Mutational analysis of a minibinder against holo-[acyl-carrier-protein] synthase

The target is holo-[acyl-carrier-protein] synthase from Bifidobacterium.

Target sequence: MLGLGHDVVDVGAFAEQLEMPGTRMTRLFSARECRQASLRASIKHDGEALHLAAKWAAKESVVKAWCEALVGRGITERPYTVDDTPWSRIEIVDDATGCPRVVMAAEVHVELCRSLAVTESAEPVWHVSISHDGGIASAVAVLDMRE

Starting binder sequence: SIEIEPYPAKDKEGLLFEVIVSDKNDELLKSFYFRSKKKIKNGTYTAEVTFKGKKYKVKFKVKN

Here is the predicted structure of the unmutated complex.
Amino acid sequence: MLGLGHDVVDVGAFAEQLEMPGTRMTRLFSARECRQASLRASIKHDGEALHLAAKWAAKESVVKAWCEALVGRGITERPYTVDDTPWSRIEIVDDATGCPRVVMAAEVHVELCRSLAVTESAEPVWHVSISHDGGIASAVAVLDMRE
Amino acid sequence: SIEIEPYPAKDKEGLLFEVIVSDKNDELLKSFYFRSKKKIKNGTYTAEVTFKGKKYKVKFKVKN
């Protein structure tokens, strides 16, 4: 295990921010993530904001796990600043069994490998788990290495 | 559906491609990367992808 990240999102506060005029929060998600969140909301008869909040908690957890992995390797360089993190390119999508998966665009995957000095003999592997209850969405992400 | 997205990598790594395989409900079935060892010129290409014993043809564009 190279790194672990955890995040908690207040769904009500997240929903309010999505509704604000001029919000840039929809830029945090890919078209695929938005389509999936809308579909889940319609099937479960709940809010799209809940499903987006869950994905956001997972994205934050992924970045935190990445940061911990860099710290553990004594690496001080960061591939992105807070303002230029490509959130929509770090996708959280459900598989056919309903489990969330981390799907990184190729450009982000290259930066992950470069930043951690990963060789061809090692391969980064992501694990993510999401729960929501009582107006809170929570996620945990683990970065591991496959040899 | 199958989606292929090329990313022009540095000279050492060639082009990196992201492949995402989803079912009819946009649920993820598989995702992976593969690398071309040589430069690929700009243009439209057709890739053949085998998934669960079936072959699919997917068009994608390379724009350097």

All structures and effects described here are computed predictions, unconfirmed by experiment.

1. The first step mutates the binder's loop residue Glu13 to Asp and, in strand 2, Ser22 to Thr. Neither original residue has a steady target contact. The pair leaves a predicted stronger binder, which becomes the current lead. Asp13 still makes no lasting contact and Thr22 only grazes target Arg32, so the contacts hardly explain the gain.

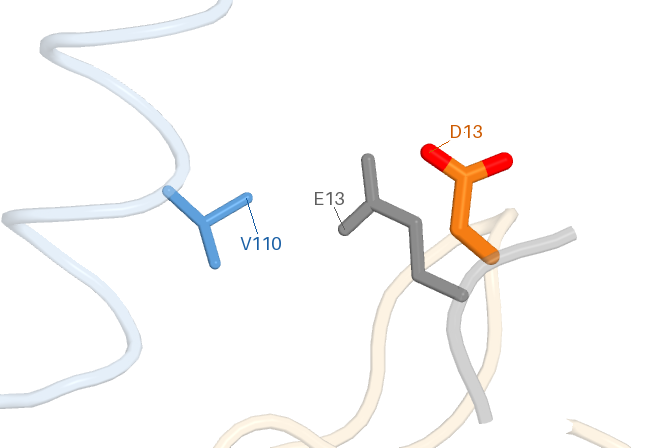
Glu13 to Asp near target Val110, with the old side chain gray, the new one orange and target residues blue. In every panel, a dashed line is a polar contact in that particular model; only those that persist from model to model count as bonds in the text.

2. Binder Arg35, in strand 3, brushes target Val110 and is mutated to Leu. The variant should, by prediction, bind less tightly than the current lead and is dropped. Leu35 just reaches target Glu120, while binder Tyr7 replaces Ala9 against target Ala106 and Glu107. Losing a positive charge near an acidic patch may be the cost.

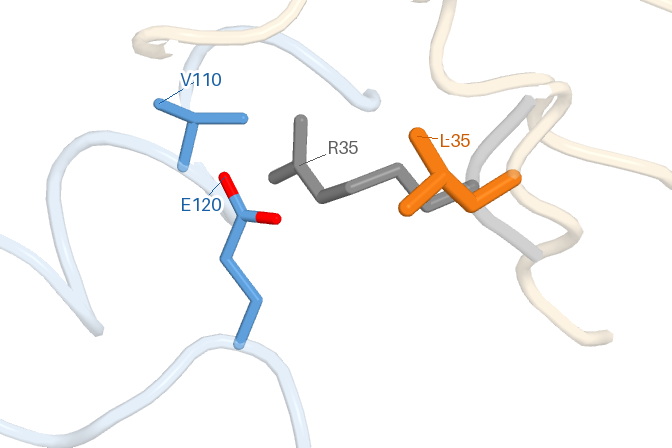
Arg35 to Leu, with target Val110 and Glu120.

3. Asp11 to Val changes a loop residue resting on target Val110, and Thr22 to Glu changes the one grazing target Arg32. On this prediction, the pair would make binding weaker, so neither is kept. Glu22 forms a salt bridge with Arg32, but Val11 only skims Val110 and binder Leu16 loses it. The lost packing may outweigh the new charge pair.

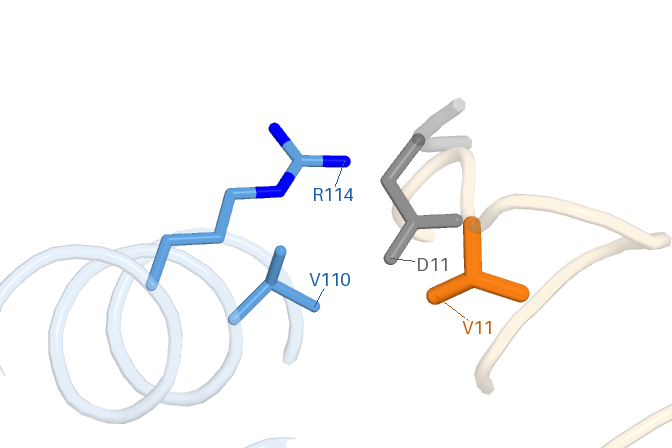
Asp11 to Val, with target Val110 and Arg114.

4. Lys52 to Glu reverses the charge of a binder loop residue with no steady target contact. It leaves a predicted stronger binder and is carried forward. Glu52 likewise stays clear of the target, though binder Ala9 now packs against target Val110. The benefit is presumably indirect.

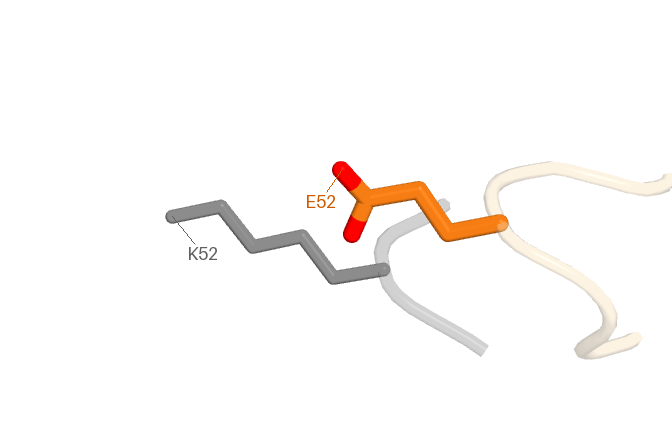
Lys52 to Glu, with no target residue close enough to draw.

5. Ser31 to Tyr and Tyr33 to Phe both alter strand 3. Ser31 lies against target Val103, while Tyr33 hydrogen-bonds to the target's Met104 backbone and packs against Ala106 and His109. The variant is expected to bind far less tightly and is discarded. Phe33 keeps the packing but, lacking a hydroxyl, loses the bond. Tyr31 bonds to Met104 instead, apparently without compensating, and binder Glu5 loses its salt bridge to target Arg32.

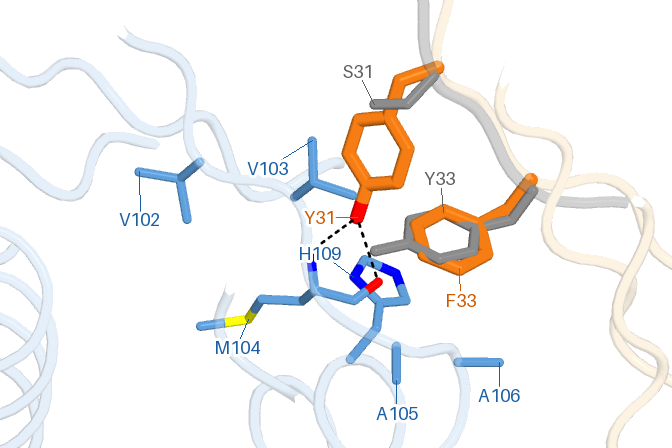
Tyr33 to Phe and Ser31 to Tyr, with target Val102 to Ala106 and His109.

6. This step combines Ile4 to Val, Pro6 to Ala and Glu18 to Gln. The first two positions, in strand 1, lack steady contacts, while Glu18, in strand 2, sits near the like charge of target Glu91. Together they would make predicted binding stronger, and all enter the current lead. Gln18 hydrogen-bonds to the target backbone at Met104 and Ala106 and packs against Ala105 and Ala106. Binder Arg35 also gains a salt bridge to target Glu123. Replacing a repelled carboxylate with an amide that donates hydrogen bonds is a plausible cause, though no variant isolates it.

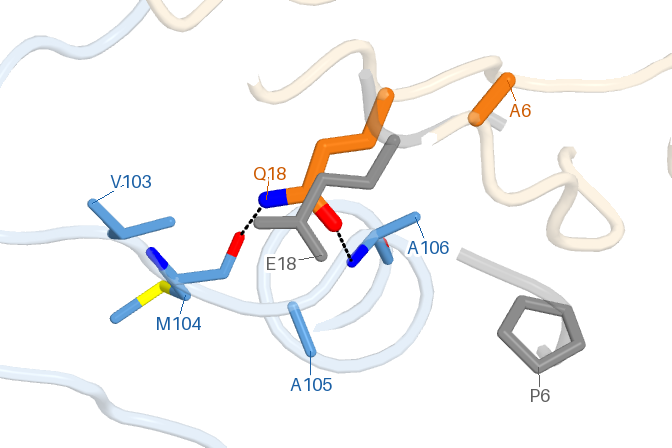
Glu18 to Gln and Pro6 to Ala, with target Val103 to Ala106.

7. Leu28, in strand 3, is mutated to Ile. It pairs backbone to backbone with target Asp94 and packs against Asp95, Arg101 and Val103. The mutation leaves an about equally good binder in the prediction and is not adopted. Ile28 retains the backbone bond and lies against target Val93 and Val103, suggesting that either aliphatic shape serves.

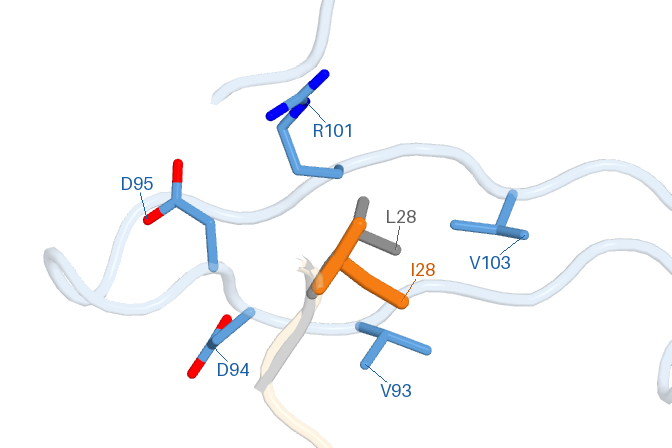
Leu28 to Ile, with target Val93, Asp94, Asp95, Arg101 and Val103.

8. Asp23 to Glu accompanies Asp26 to Pro. Asp23 grazes target Ala96, whereas Asp26, in strand 3, grips a target helix through packing on Arg32, a salt bridge to Arg35 and a backbone hydrogen bond to Gln36. The variant should bind far less tightly, by prediction, and is dropped. Neither new residue holds a contact, and binder Asn25 and Glu27 also lose packing. Proline lacks both the charge and a backbone NH, which may release this whole segment.

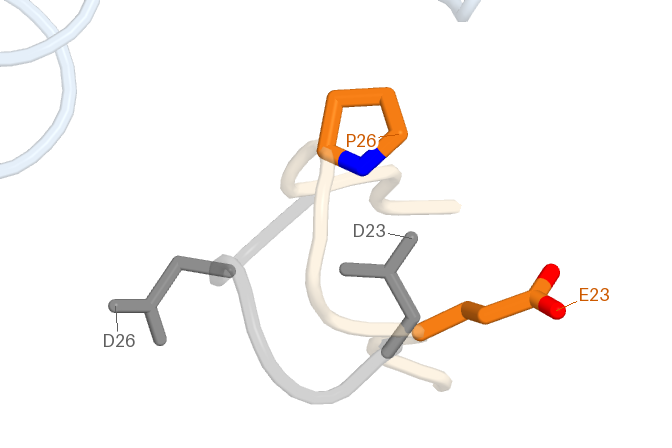
Asp26 to Pro and Asp23 to Glu, with the old binder laid onto the new pose and no target residue close enough to draw.

9. Glu27, which packs against target Asp95 and Ala96, is mutated to Gly, together with Tyr33 to Phe at the residue bonded to target Met104. On this prediction, binding would be weaker, and the current lead stands. Gly27 makes only glancing contacts, and Phe33 again keeps packing but forfeits the hydrogen bond. Either loss could be responsible.

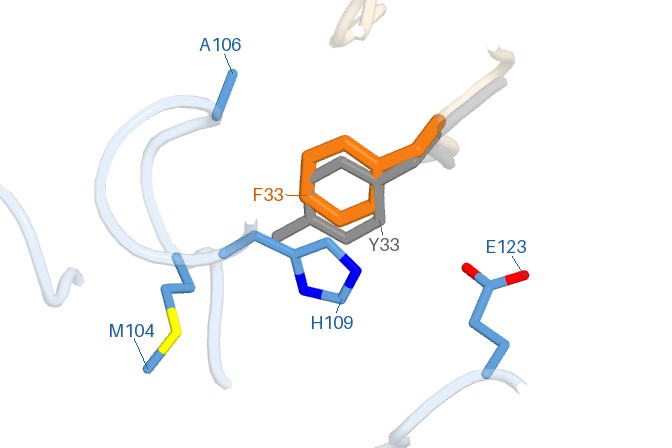
Tyr33 to Phe, with target Met104, Ala106, His109 and Glu123.

10. Glu5 to Met, in strand 1, and Asp26 to Phe replace acids that form salt bridges with target Arg32 and Arg35, respectively. They leave a predicted far weaker binder and are not retained. Met5 merely brushes Arg32, while Phe26 packs against Arg35 and Gln36 and keeps the backbone bond. Hydrophobic contact seems a poor substitute for charge on this basic helix.

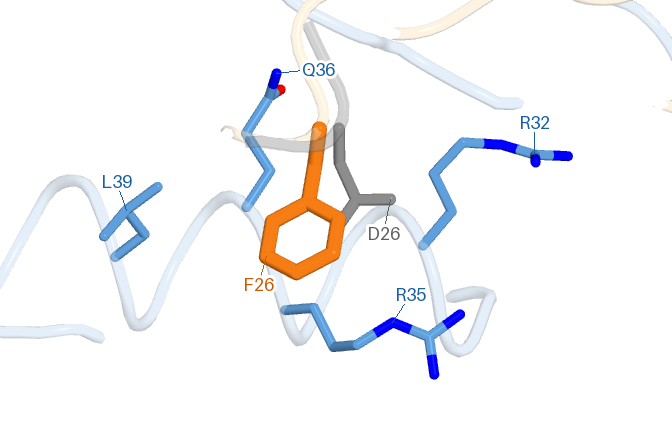
Asp26 to Phe, with target Arg32, Arg35, Gln36 and Leu39.

11. Ala9 to Met enlarges a strand 1 residue lying against target Ala106 and Glu107, and Tyr33 to Leu replaces the ring contacting target Met104 and His109. The variant is expected to bind far less tightly and is set aside. Its placement on the target is too uncertain to assign contacts, so crowding at position 9 and loss of the tyrosine remain conjectures.

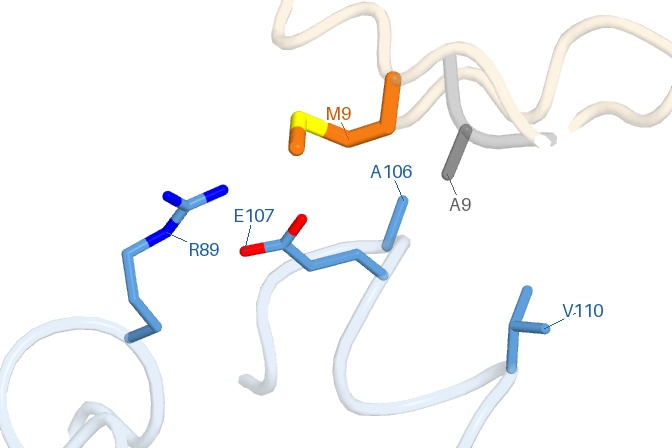
Ala9 to Met, with target Arg89, Ala106, Glu107 and Val110.

12. Ile20, packed against target Val103 from strand 2, is mutated to Thr. This would make predicted binding weaker, so Ile stays. Thr20 hydrogen-bonds to target Arg32, but the Val103 packing disappears, as do both bonds from binder Gln18 to the target backbone. Isoleucine's fit probably helps position its strand.

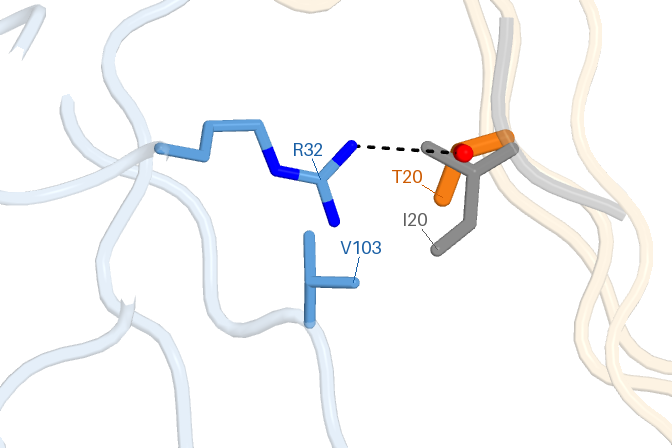
Ile20 to Thr, with target Arg32 and Val103.

13. Tyr7 to Phe, Glu27 to Gly and Arg35 to Lys are made together. Tyr7 grazes target Ala106, Glu27 rests on target Asp95 and Ala96, and Arg35 pairs with target Glu123. They leave a predicted weaker binder and are dropped. Phe7 behaves like Tyr, Gly27 again loses close packing, and Lys35 misses the salt bridge. Arginine's reach may matter as well as its charge, although the effects cannot be separated.

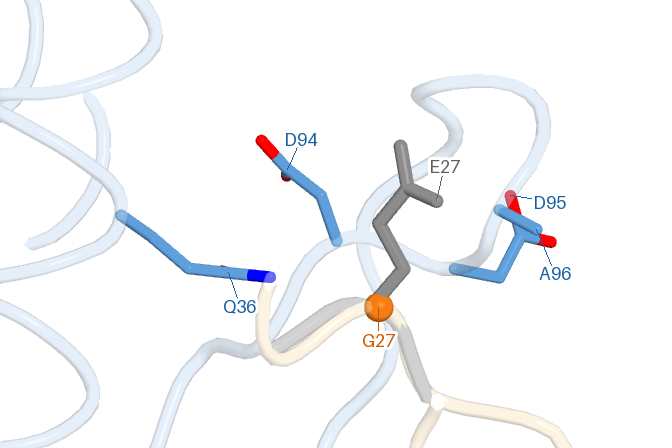
Glu27 to Gly, with target Gln36, Asp94, Asp95 and Ala96.

14. Lys10 to Glu alters a residue skimming target Val110, and Leu16 to Phe a strand 2 residue nestled against target Ala106, His109 and Val110. The variant should bind far less tightly in the prediction and is discarded. Glu10 has no steady contact, Phe16 loses Ala106, and binder Arg35 parts from target Glu123. The ring may fit this helix poorly, or the added acid may be repelled by nearby target glutamates.

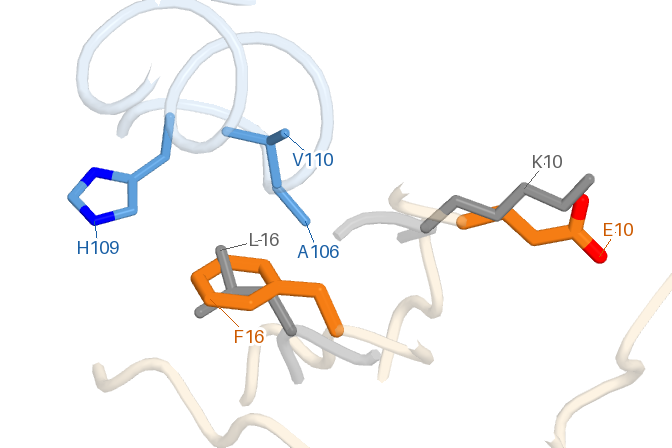
Leu16 to Phe and Lys10 to Glu, with target Ala106, His109 and Val110.

15. Leu15 to Tyr, in strand 2, and Ile40 to Leu, in a loop, change binder residues without steady target contacts. On this prediction, binding would be stronger, and both join the current lead. Neither new side chain engages the target, so the contacts offer no explanation.

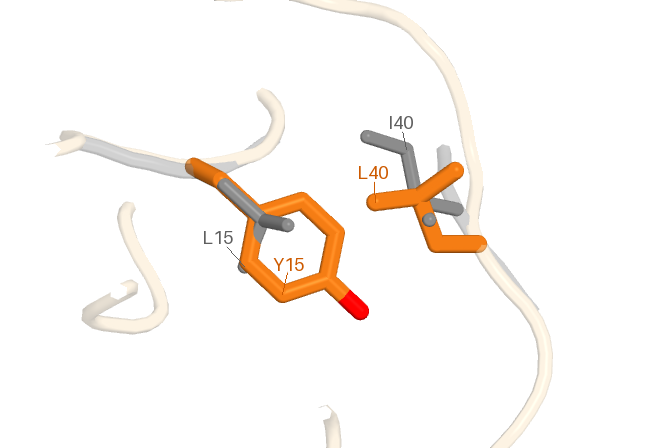
Leu15 to Tyr and Ile40 to Leu, with no target residue close enough to draw.

16. Ile20 to Tyr is paired with Leu29 to Ile. Ile20 packs against target Val103, and Leu29, in strand 3, brushes target Ala96. The pair leaves a predicted far weaker binder and is not kept. Ile29 has no steady contact. Tyr20 retains Val103, reaches target Arg32 and hydrogen-bonds to target Glu91, but binder Leu28 loses Val103 and Asn25 loses target Leu39. The larger ring may displace its neighbors.

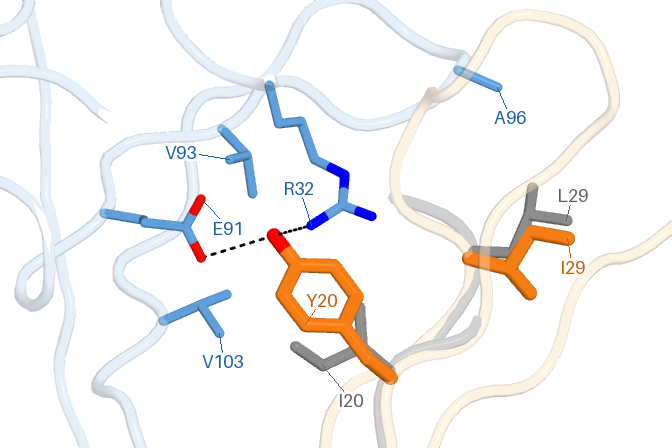
Ile20 to Tyr and Leu29 to Ile, with target Arg32, Glu91, Val93, Ala96 and Val103.

The best design is that of step 15, which also carries the mutations from steps 1, 4 and 6. It is predicted to bind far better than the starting binder, with a confidently modelled interface.

Final binder sequence: SIEVEAYPAKDKDGYLFQVIVTDKNDELLKSFYFRSKKKLKNGTYTAEVTFEGKKYKVKFKVKN

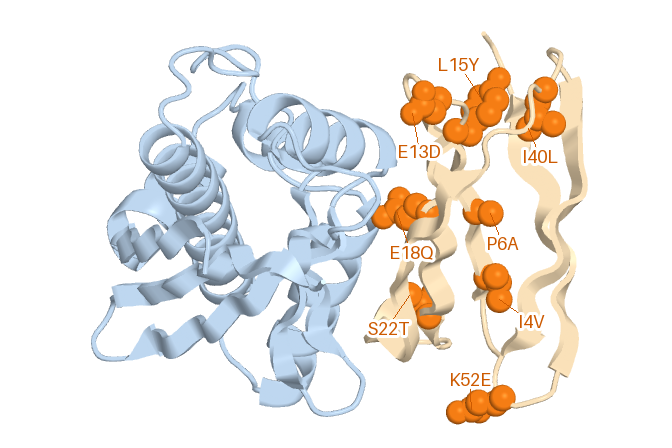
The final complex, with the target pale blue, the binder pale orange and side chains differing from the start as orange spheres.

Against this target, the predictions favor acids at binder positions 5 and 26, facing target Arg32 and Arg35, and Glu27 beside target Arg40, Asp95 and Ala96. Around target Val103 they favor Ile20 and either Leu or Ile at position 28, whose backbone pairs with target Asp94. The exposed target backbone at Met104 and Ala106 suits the hydrogen-bond donors Gln18 and Tyr33, while the helix bearing target Val110 suits the binder's compact Ala9, Asp11 and Leu16. Arg is preferred at binder position 35, near the target's glutamates.

The predictions disfavor Thr at position 20 and Leu at 35. Less certainly, since these mutations came in combinations, they disfavor removing the acids at 5, 26 or 27, losing the Tyr33 hydroxyl, and adding bulk at 9, 16 or 20. A new salt bridge or hydrogen bond appears to be of little use when it costs contacts already in place.